Designing an antibody Fv against horse seminal plasma protein HSP-1

A phenylalanine sits between a leucine and an arginine on a loop of horse seminal plasma protein HSP-1, and both chains of our starting antibody Fv gather around its ring. Nothing here is measured in an experiment: all structures and binding effects are computed predictions.

The target sequence is: DLQTTGADHSATVNPDQQLIMTKHSATVTPENKCVFPFNYRGYRYYDCTRTDSFYRWCSLTGTYSGSWKYCAATDYAKCAFPFVYRGQTYDRCTTDGSLFRISWCSVTPNYDHHGAWKYC

The starting Fv is: VH: QVQLVQSGAEVKKPGASVKVSCKASGYTYTKYIINWMRQAPGQGLEWMGWIIADEGIATYADKFQGRVTFTLDTSISTAYMELSRLRSDDTAVYYCARSYTMIPYGENPQEIWGQGTLVTVSS VL: DVVMTQSPLSLPVTLGQPASISCRSSQSLTGSNGDSSLHWYLQKPGQSPQLLIYLASNRASGVPDRFSGSGSGTDFTLKISRVEAEDVGVYYCMQAGSYSSTFGQGTKLEIK

Here is the predicted structure of the unmutated complex.
Amino acid sequence: DLQTTGADHSATVNPDQQLIMTKHSATVTPENKCVFPFNYRGYRYYDCTRTDSFYRWCSLTGTYSGSWKYCAATDYAKCAFPFVYRGQTYDRCTTDGSLFRISWCSVTPNYDHHGAWKYC
Amino acid sequence: QVQLVQSGAEVKKPGASVKVSCKASGYTYTKYIINWMRQAPGQGLEWMGWIIADEGIATYADKFQGRVTFTLDTSISTAYMELSRLRSDDTAVYYCARSYTMIPYGENPQEIWGQGTLVTVSS
Amino acid sequence: DVVMTQSPLSLPVTLGQPASISCRSSQSLTGSNGDSSLHWYLQKPGQSPQLLIYLASNRASGVPDRFSGSGSGTDFTLKISRVEAEDVGVYYCMQAGSYSSTFGQGTKLEIK
């Protein structure tokens, strides 16, 4: 079962897979949309990622199969309001649980289940 | 295992600037911050500010606002701190630290500190 | 500005005995969900600081369970149930905030 740990995935990068991601960027059309979540190399992603790339990208399928695009500003996951964090419901960005009181939100309705978030 | 390696010690004259680098070895991924601290000889720790690694957004402690700048070069996994208009009381060991901003789902946060960079400011 | 005050500043302890360090903030550090933005660090001689306790009471990865943190609001405590030789160094509390963070003055723990 695949799970994001609330941080970027930590797997060691294979150089051949870095090259593959770069090569495939040219085949993506503007109409294609990011699919979140997507699974890639054993990890689940709820937003655009730099995994194996110099630039942020997303899969165009729920399980990565070679179709992807670089993210434009409108492709990034958005806050999901309301969301649940440690059993409490939030209708706006919060600093709760942030070690340095940096504002964040969940990108799924249930942070406690998915651990997916972004800065506000 | 990720390590943070800082640039070497520097000796500066009052009025000069210094730029300290902080390079992460191994792959680093988004959703962390780099904190900058300093410690004058025989003194306690002082927070200088932080920069969000992925966003490039910095926050500076009030006393350093206008004198310090944090930057990132993500292509080489390196953060920089530049302090200008140095004076003798800026003599300190400068530290970078990489910290998660949120408690990771299902894990404890990790915080990794660089080895420190001594900056000596003398006439 | 949030002022962090540690007590004591010097703490000689006999090996195997408990130790307790107090940290007081000039403002409440407790958020709406009950978490306190108060962290504890240890700087061993000749080393960079390391995180011990985050959000007042949670042990960082790899920290022995003889270390514990407690408190809320403005009063916080770090306890070591049995001091070992490797525990020597300077302990700092730190409040973390959106505009600034502040370290306490430090408490030097020594084996007497």

Antibody residues are marked HC for heavy chain or LC for light chain, and unmarked residues belong to the target. Numbering runs sequentially along each chain rather than following an antibody scheme.

At the start, that phenylalanine, F100, touches HC I33, HC N35, LC M94 and LC A96. The light chain also holds its neighbours L99 and R101, while CDR-H3 reaches an aromatic patch of Y85, W104, Y111 and W117. Each mutant is built on, and compared with, the best design so far, the current lead.

What do HC I33L in CDR-H1 and HC I103V in CDR-H3 do? Predicted binding is about the same, so neither is kept. The leucine retains F100 but loses target I102. The valine settles against R86 and G97, which the isoleucine only brushes, and its backbone hydrogen-bonds to G97 and Y111. HC T101 loses a hydrogen bond to Y119, so gains and losses may cancel.

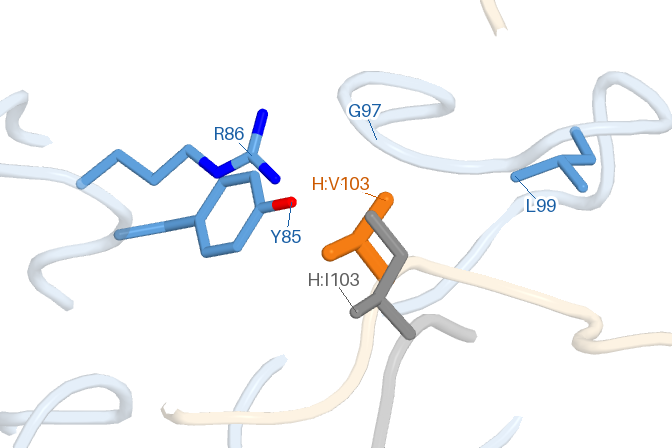
HC I103V beside Y85, R86, G97 and L99, with the old side chain gray, the new one orange and target residues blue. Here and below, any dashes link polar atoms that lie close in one sampled model; the text follows the consensus of the predictions, so the two can differ.

How about HC N35W with HC T101M? The pair is expected to reduce affinity and is dropped. The asparagine lies against F100, while the threonine fits among target I102, W117 and Y119. Larger side chains may crowd these spots, but the mutant cannot be placed reliably enough to tell.

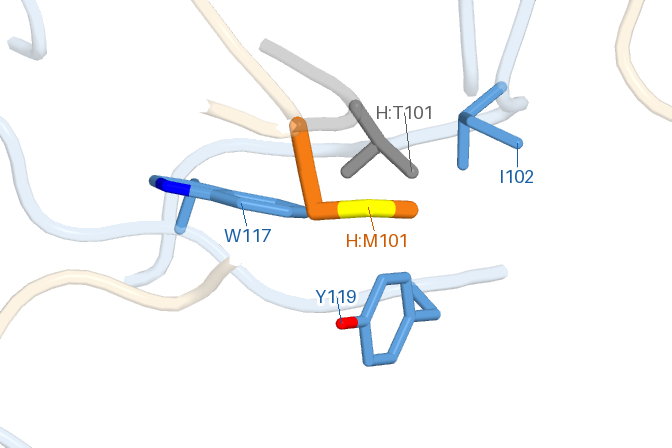
HC T101M with target I102, W117 and Y119.

What happens with LC A96P and LC S98A in CDR-L3? The modelled interaction holds roughly steady, and the current lead stays. Proline extends the alanine's F100 contact to L99 and R101, and replacing the serine removes only glancing contacts. However, LC L29 and LC S37 each lose a contact with R101, which may offset the gain.

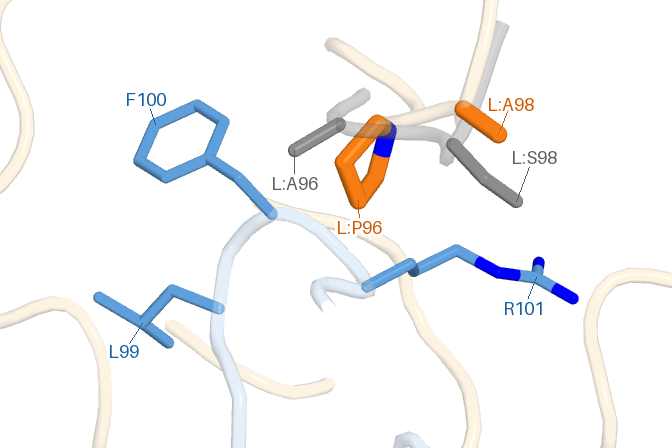
LC A96P and LC S98A with target L99, F100 and R101.

What if HC I33L is paired with HC M102I? This is predicted to boost binding, and the mutant becomes the current lead. The leucine touches both F100 and target I102 this time. In CDR-H3, isoleucine keeps methionine's aromatic partners but lets go of target S98, while HC I103 gains packing against G97 and HC P104 a backbone hydrogen bond to R86. A less flexible side chain may steady the loop on the aromatic patch, although neither mutation is tested alone.

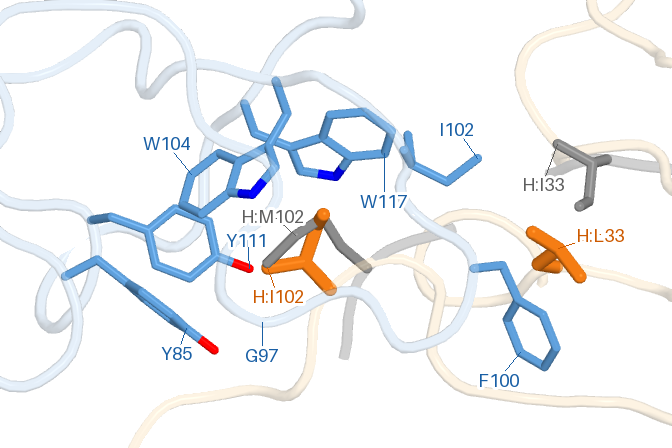
HC M102I and HC I33L among target Y85, F100, I102, W104, Y111 and W117.

How does CDR-H2 take HC A53P, HC D54E and HC G56D? The modelled interaction gets weaker, so the set is left behind. The proline and glutamate make backbone hydrogen bonds to R50 and R56 respectively, but the aspartate finds no lasting partner. The Fv also shifts, separating HC L33 from target I102 and HC I57 from Y119, and breaking the bond from HC T101 to target S98. Those losses may outweigh the additions.

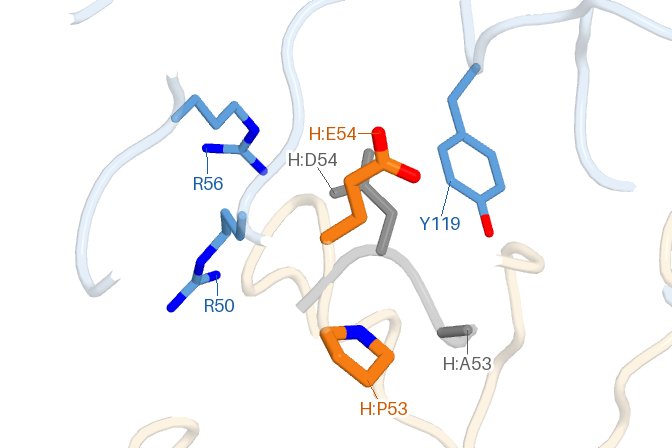
HC D54E and HC A53P with target R50, R56 and Y119.

And HC G56D alongside HC I52L? Expected affinity is essentially unchanged, and neither is adopted. The leucine keeps Y119 and adds target I102, while the aspartate forms a salt bridge with R50 where glycine has no stable contact. These contacts look useful and do not explain the flat result.

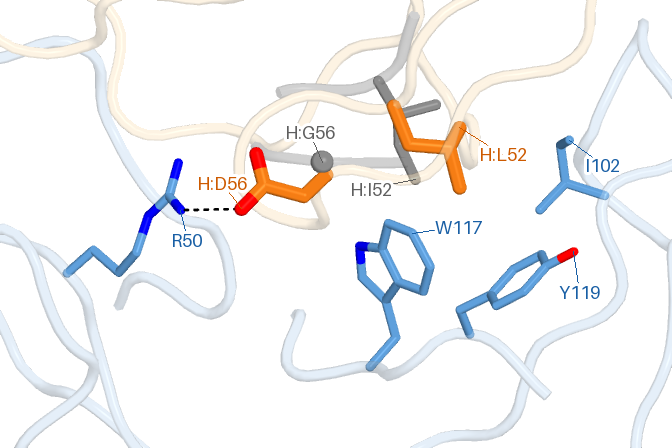
HC I52L and HC G56D with target R50, I102, W117 and Y119.

What comes of HC Y27R, HC I103Y and HC P109W? They are predicted to diminish binding sharply and are discarded. In the current lead, HC Y27 has no regular partner, but HC I103 and HC P109 both rest on L99, and the backbone of HC I103 bonds to Y85 and G97. Large rings may disrupt that close CDR-H3 fit, though there is no trustworthy pose to confirm it.

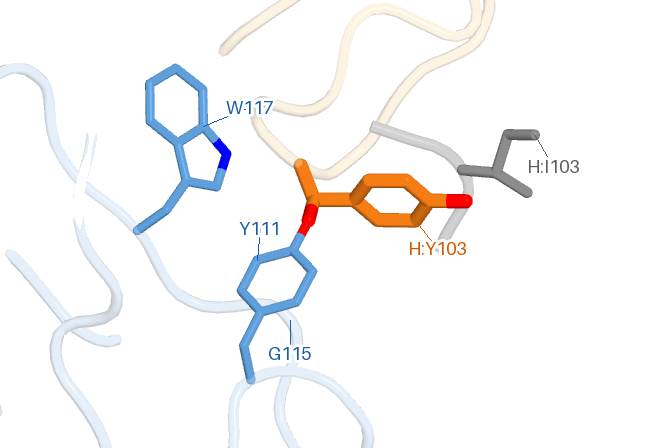
HC I103Y, with the old binder laid onto the new pose, near target Y111, G115 and W117.

How do HC I52L, HC I103V and HC Y105R fare together? They are expected to reduce affinity, so the current lead stands. The leucine still meets Y119. The valine preserves the backbone bonds but loses packing against G97, and the arginine keeps D112 but gives up the tyrosine's contact with R86, perhaps through charge repulsion. The pose also moves, making it hard to blame any one mutation.

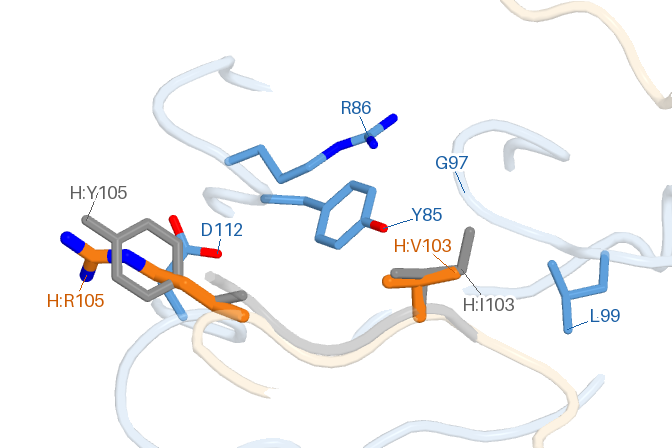
HC I103V and HC Y105R with target Y85, R86, G97, L99 and D112.

What about HC I52L with HC D54E and LC Y99R? The modelled interaction gets stronger, and all three enter the current lead. Where the aspartate only grazes R56, the longer glutamate forms a salt bridge with it, lies against T49 and R50, and hydrogen-bonds to the R50 backbone. The leucine stays on Y119, and the new arginine has no persistent target contact. Glutamate's reach is a plausible contributor, but the pose shifts and the same mutation appears in an earlier losing set, so context seems to matter.

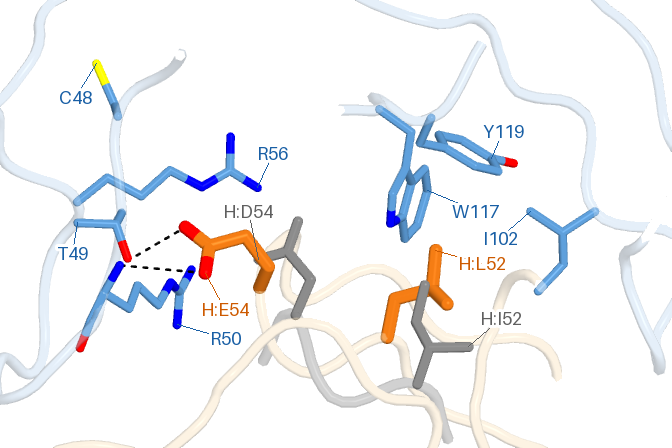
HC D54E and HC I52L with target T49, R50, R56, I102 and Y119.

What follows from HC E54D, HC I102L and LC S98A? The trio is expected to reduce affinity greatly and is set aside. Of the glutamate's network, aspartate retains only a backbone bond to R56. The leucine picks up G97 but loses Y85 and target S98, and hydrogen bonds from HC K31 to W117 and HC I103 to Y85 disappear. The light-chain serine has little contact to lose, so the heavy-chain mutations are the likelier causes.

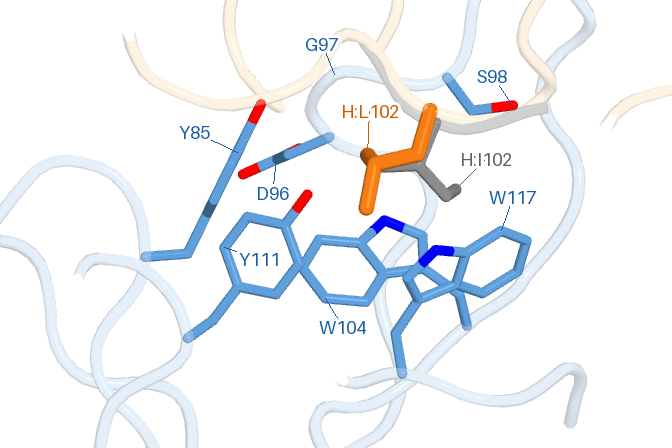
HC I102L among target Y85, G97, S98, W104, Y111 and W117.

What is the effect of HC G56Y, LC L29W and LC S37D? Predicted affinity hardly moves, and none is carried forward. The tyrosine lies against R50 and F54. At R101, tryptophan packing replaces a backbone hydrogen bond, and an aspartate salt bridge replaces the serine's hydrogen bond. Heavy-chain packing on target I102, Y119 and Y85 is lost, possibly cancelling any benefit.

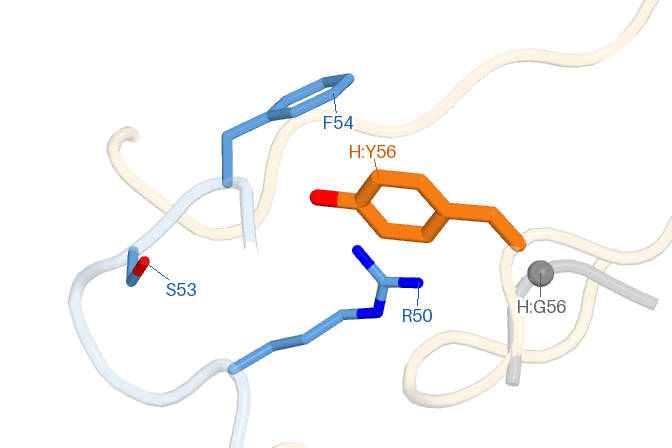
HC G56Y with target R50, S53 and F54.

How do HC A53P and HC G56D behave on this background? They are expected to enhance affinity, and both join the current lead. Two residues that only skim R50 now engage it, proline through a backbone hydrogen bond and aspartate through a salt bridge. HC Y27 gains R41, Y43 and Y45, although HC E54 loses its salt bridge to R56. The earlier mutant with this same proline, glutamate and aspartate lacks only HC I52L and LC Y99R, suggesting that one or both help the combination fit.

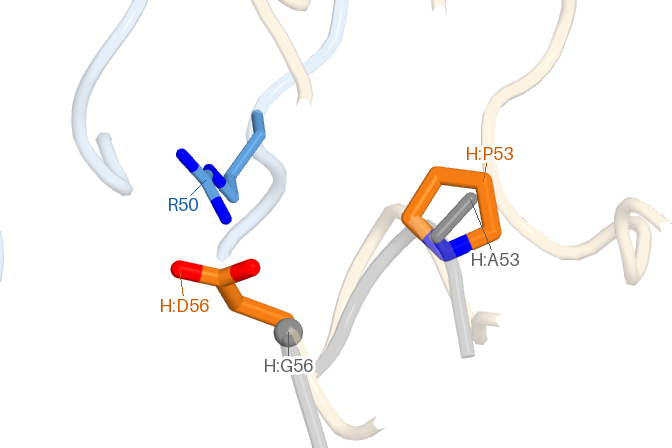
HC G56D and HC A53P beside target R50.

What do HC G106D and HC N108E bring to CDR-H3? They are predicted to diminish binding and are not retained. Neither position holds the target before or after. HC Y27 trades its Y43 and Y45 contacts for D52, but the contacts offer no direct explanation.

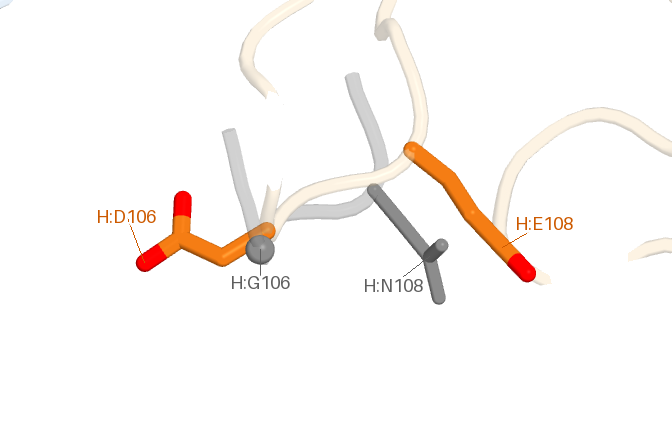
HC G106D and HC N108E, with no target residue near enough to draw.

Does adding HC Y32S to HC G106D and HC N108E change the picture? The modelled interaction again gets weaker than that of the current lead, which stays. None of these positions has a stable target contact in either design. HC Y29 loses Y43 and Y45, and HC T30 its hydrogen bond to T51, so the removed tyrosine may help support CDR-H1, though its effect is not isolated here.

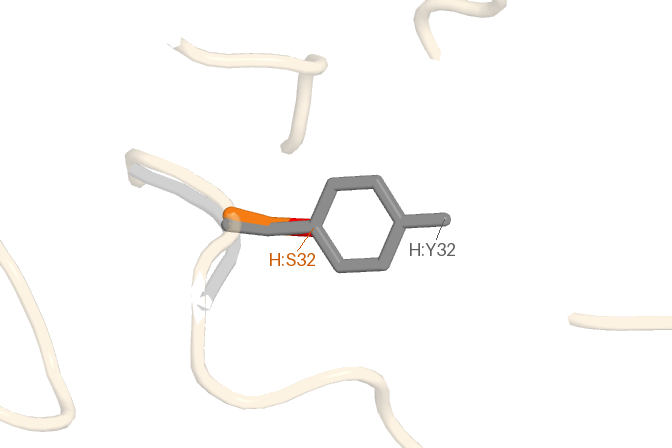
HC Y32S, with no target residue close enough to show.

The best design overall combines HC I33L, HC I52L, HC A53P, HC D54E, HC G56D, HC M102I and LC Y99R. It is predicted to bind far better than the start, with moderate confidence in the modelled interface.

Its sequence is: VH: QVQLVQSGAEVKKPGASVKVSCKASGYTYTKYLINWMRQAPGQGLEWMGWILPEEDIATYADKFQGRVTFTLDTSISTAYMELSRLRSDDTAVYYCARSYTIIPYGENPQEIWGQGTLVTVSS VL: DVVMTQSPLSLPVTLGQPASISCRSSQSLTGSNGDSSLHWYLQKPGQSPQLLIYLASNRASGVPDRFSGSGSGTDFTLKISRVEAEDVGVYYCMQAGSRSSTFGQGTKLEIK

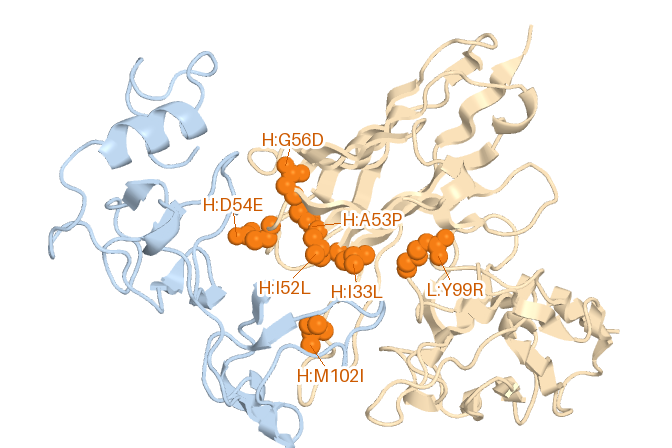
The final complex, with the target pale blue, the binder pale orange and side chains that differ from the start as orange spheres.

So what does HSP-1 want from a binder? The predictions favor a close, largely hydrophobic fit around L99, F100 and target I102, supplied by HC L33, HC W50, HC L52, LC Y54, LC L55, LC M94 and LC A96. At the aromatic patch they favor designs with isoleucine at HC 102, flanked by HC T101 and HC I103, whose backbones bond to the target loop from G97 to L99.

Around R50 and R56, the predictions favor acidic HC E54 and HC D56 together with HC P53, though the benefit depends on the surrounding sequence. Tyrosines at HC 27 and HC 29 extend the interface over Y43 and Y45.

The combinations to avoid, going by these models, put bulkier residues at HC 35 and HC 101 or at HC 103 and HC 109, arginine at HC 105, acids at HC 106 and HC 108, or aspartate at HC 54 with leucine at HC 102. Each warning comes from mutations made together, so it applies most firmly to the whole set.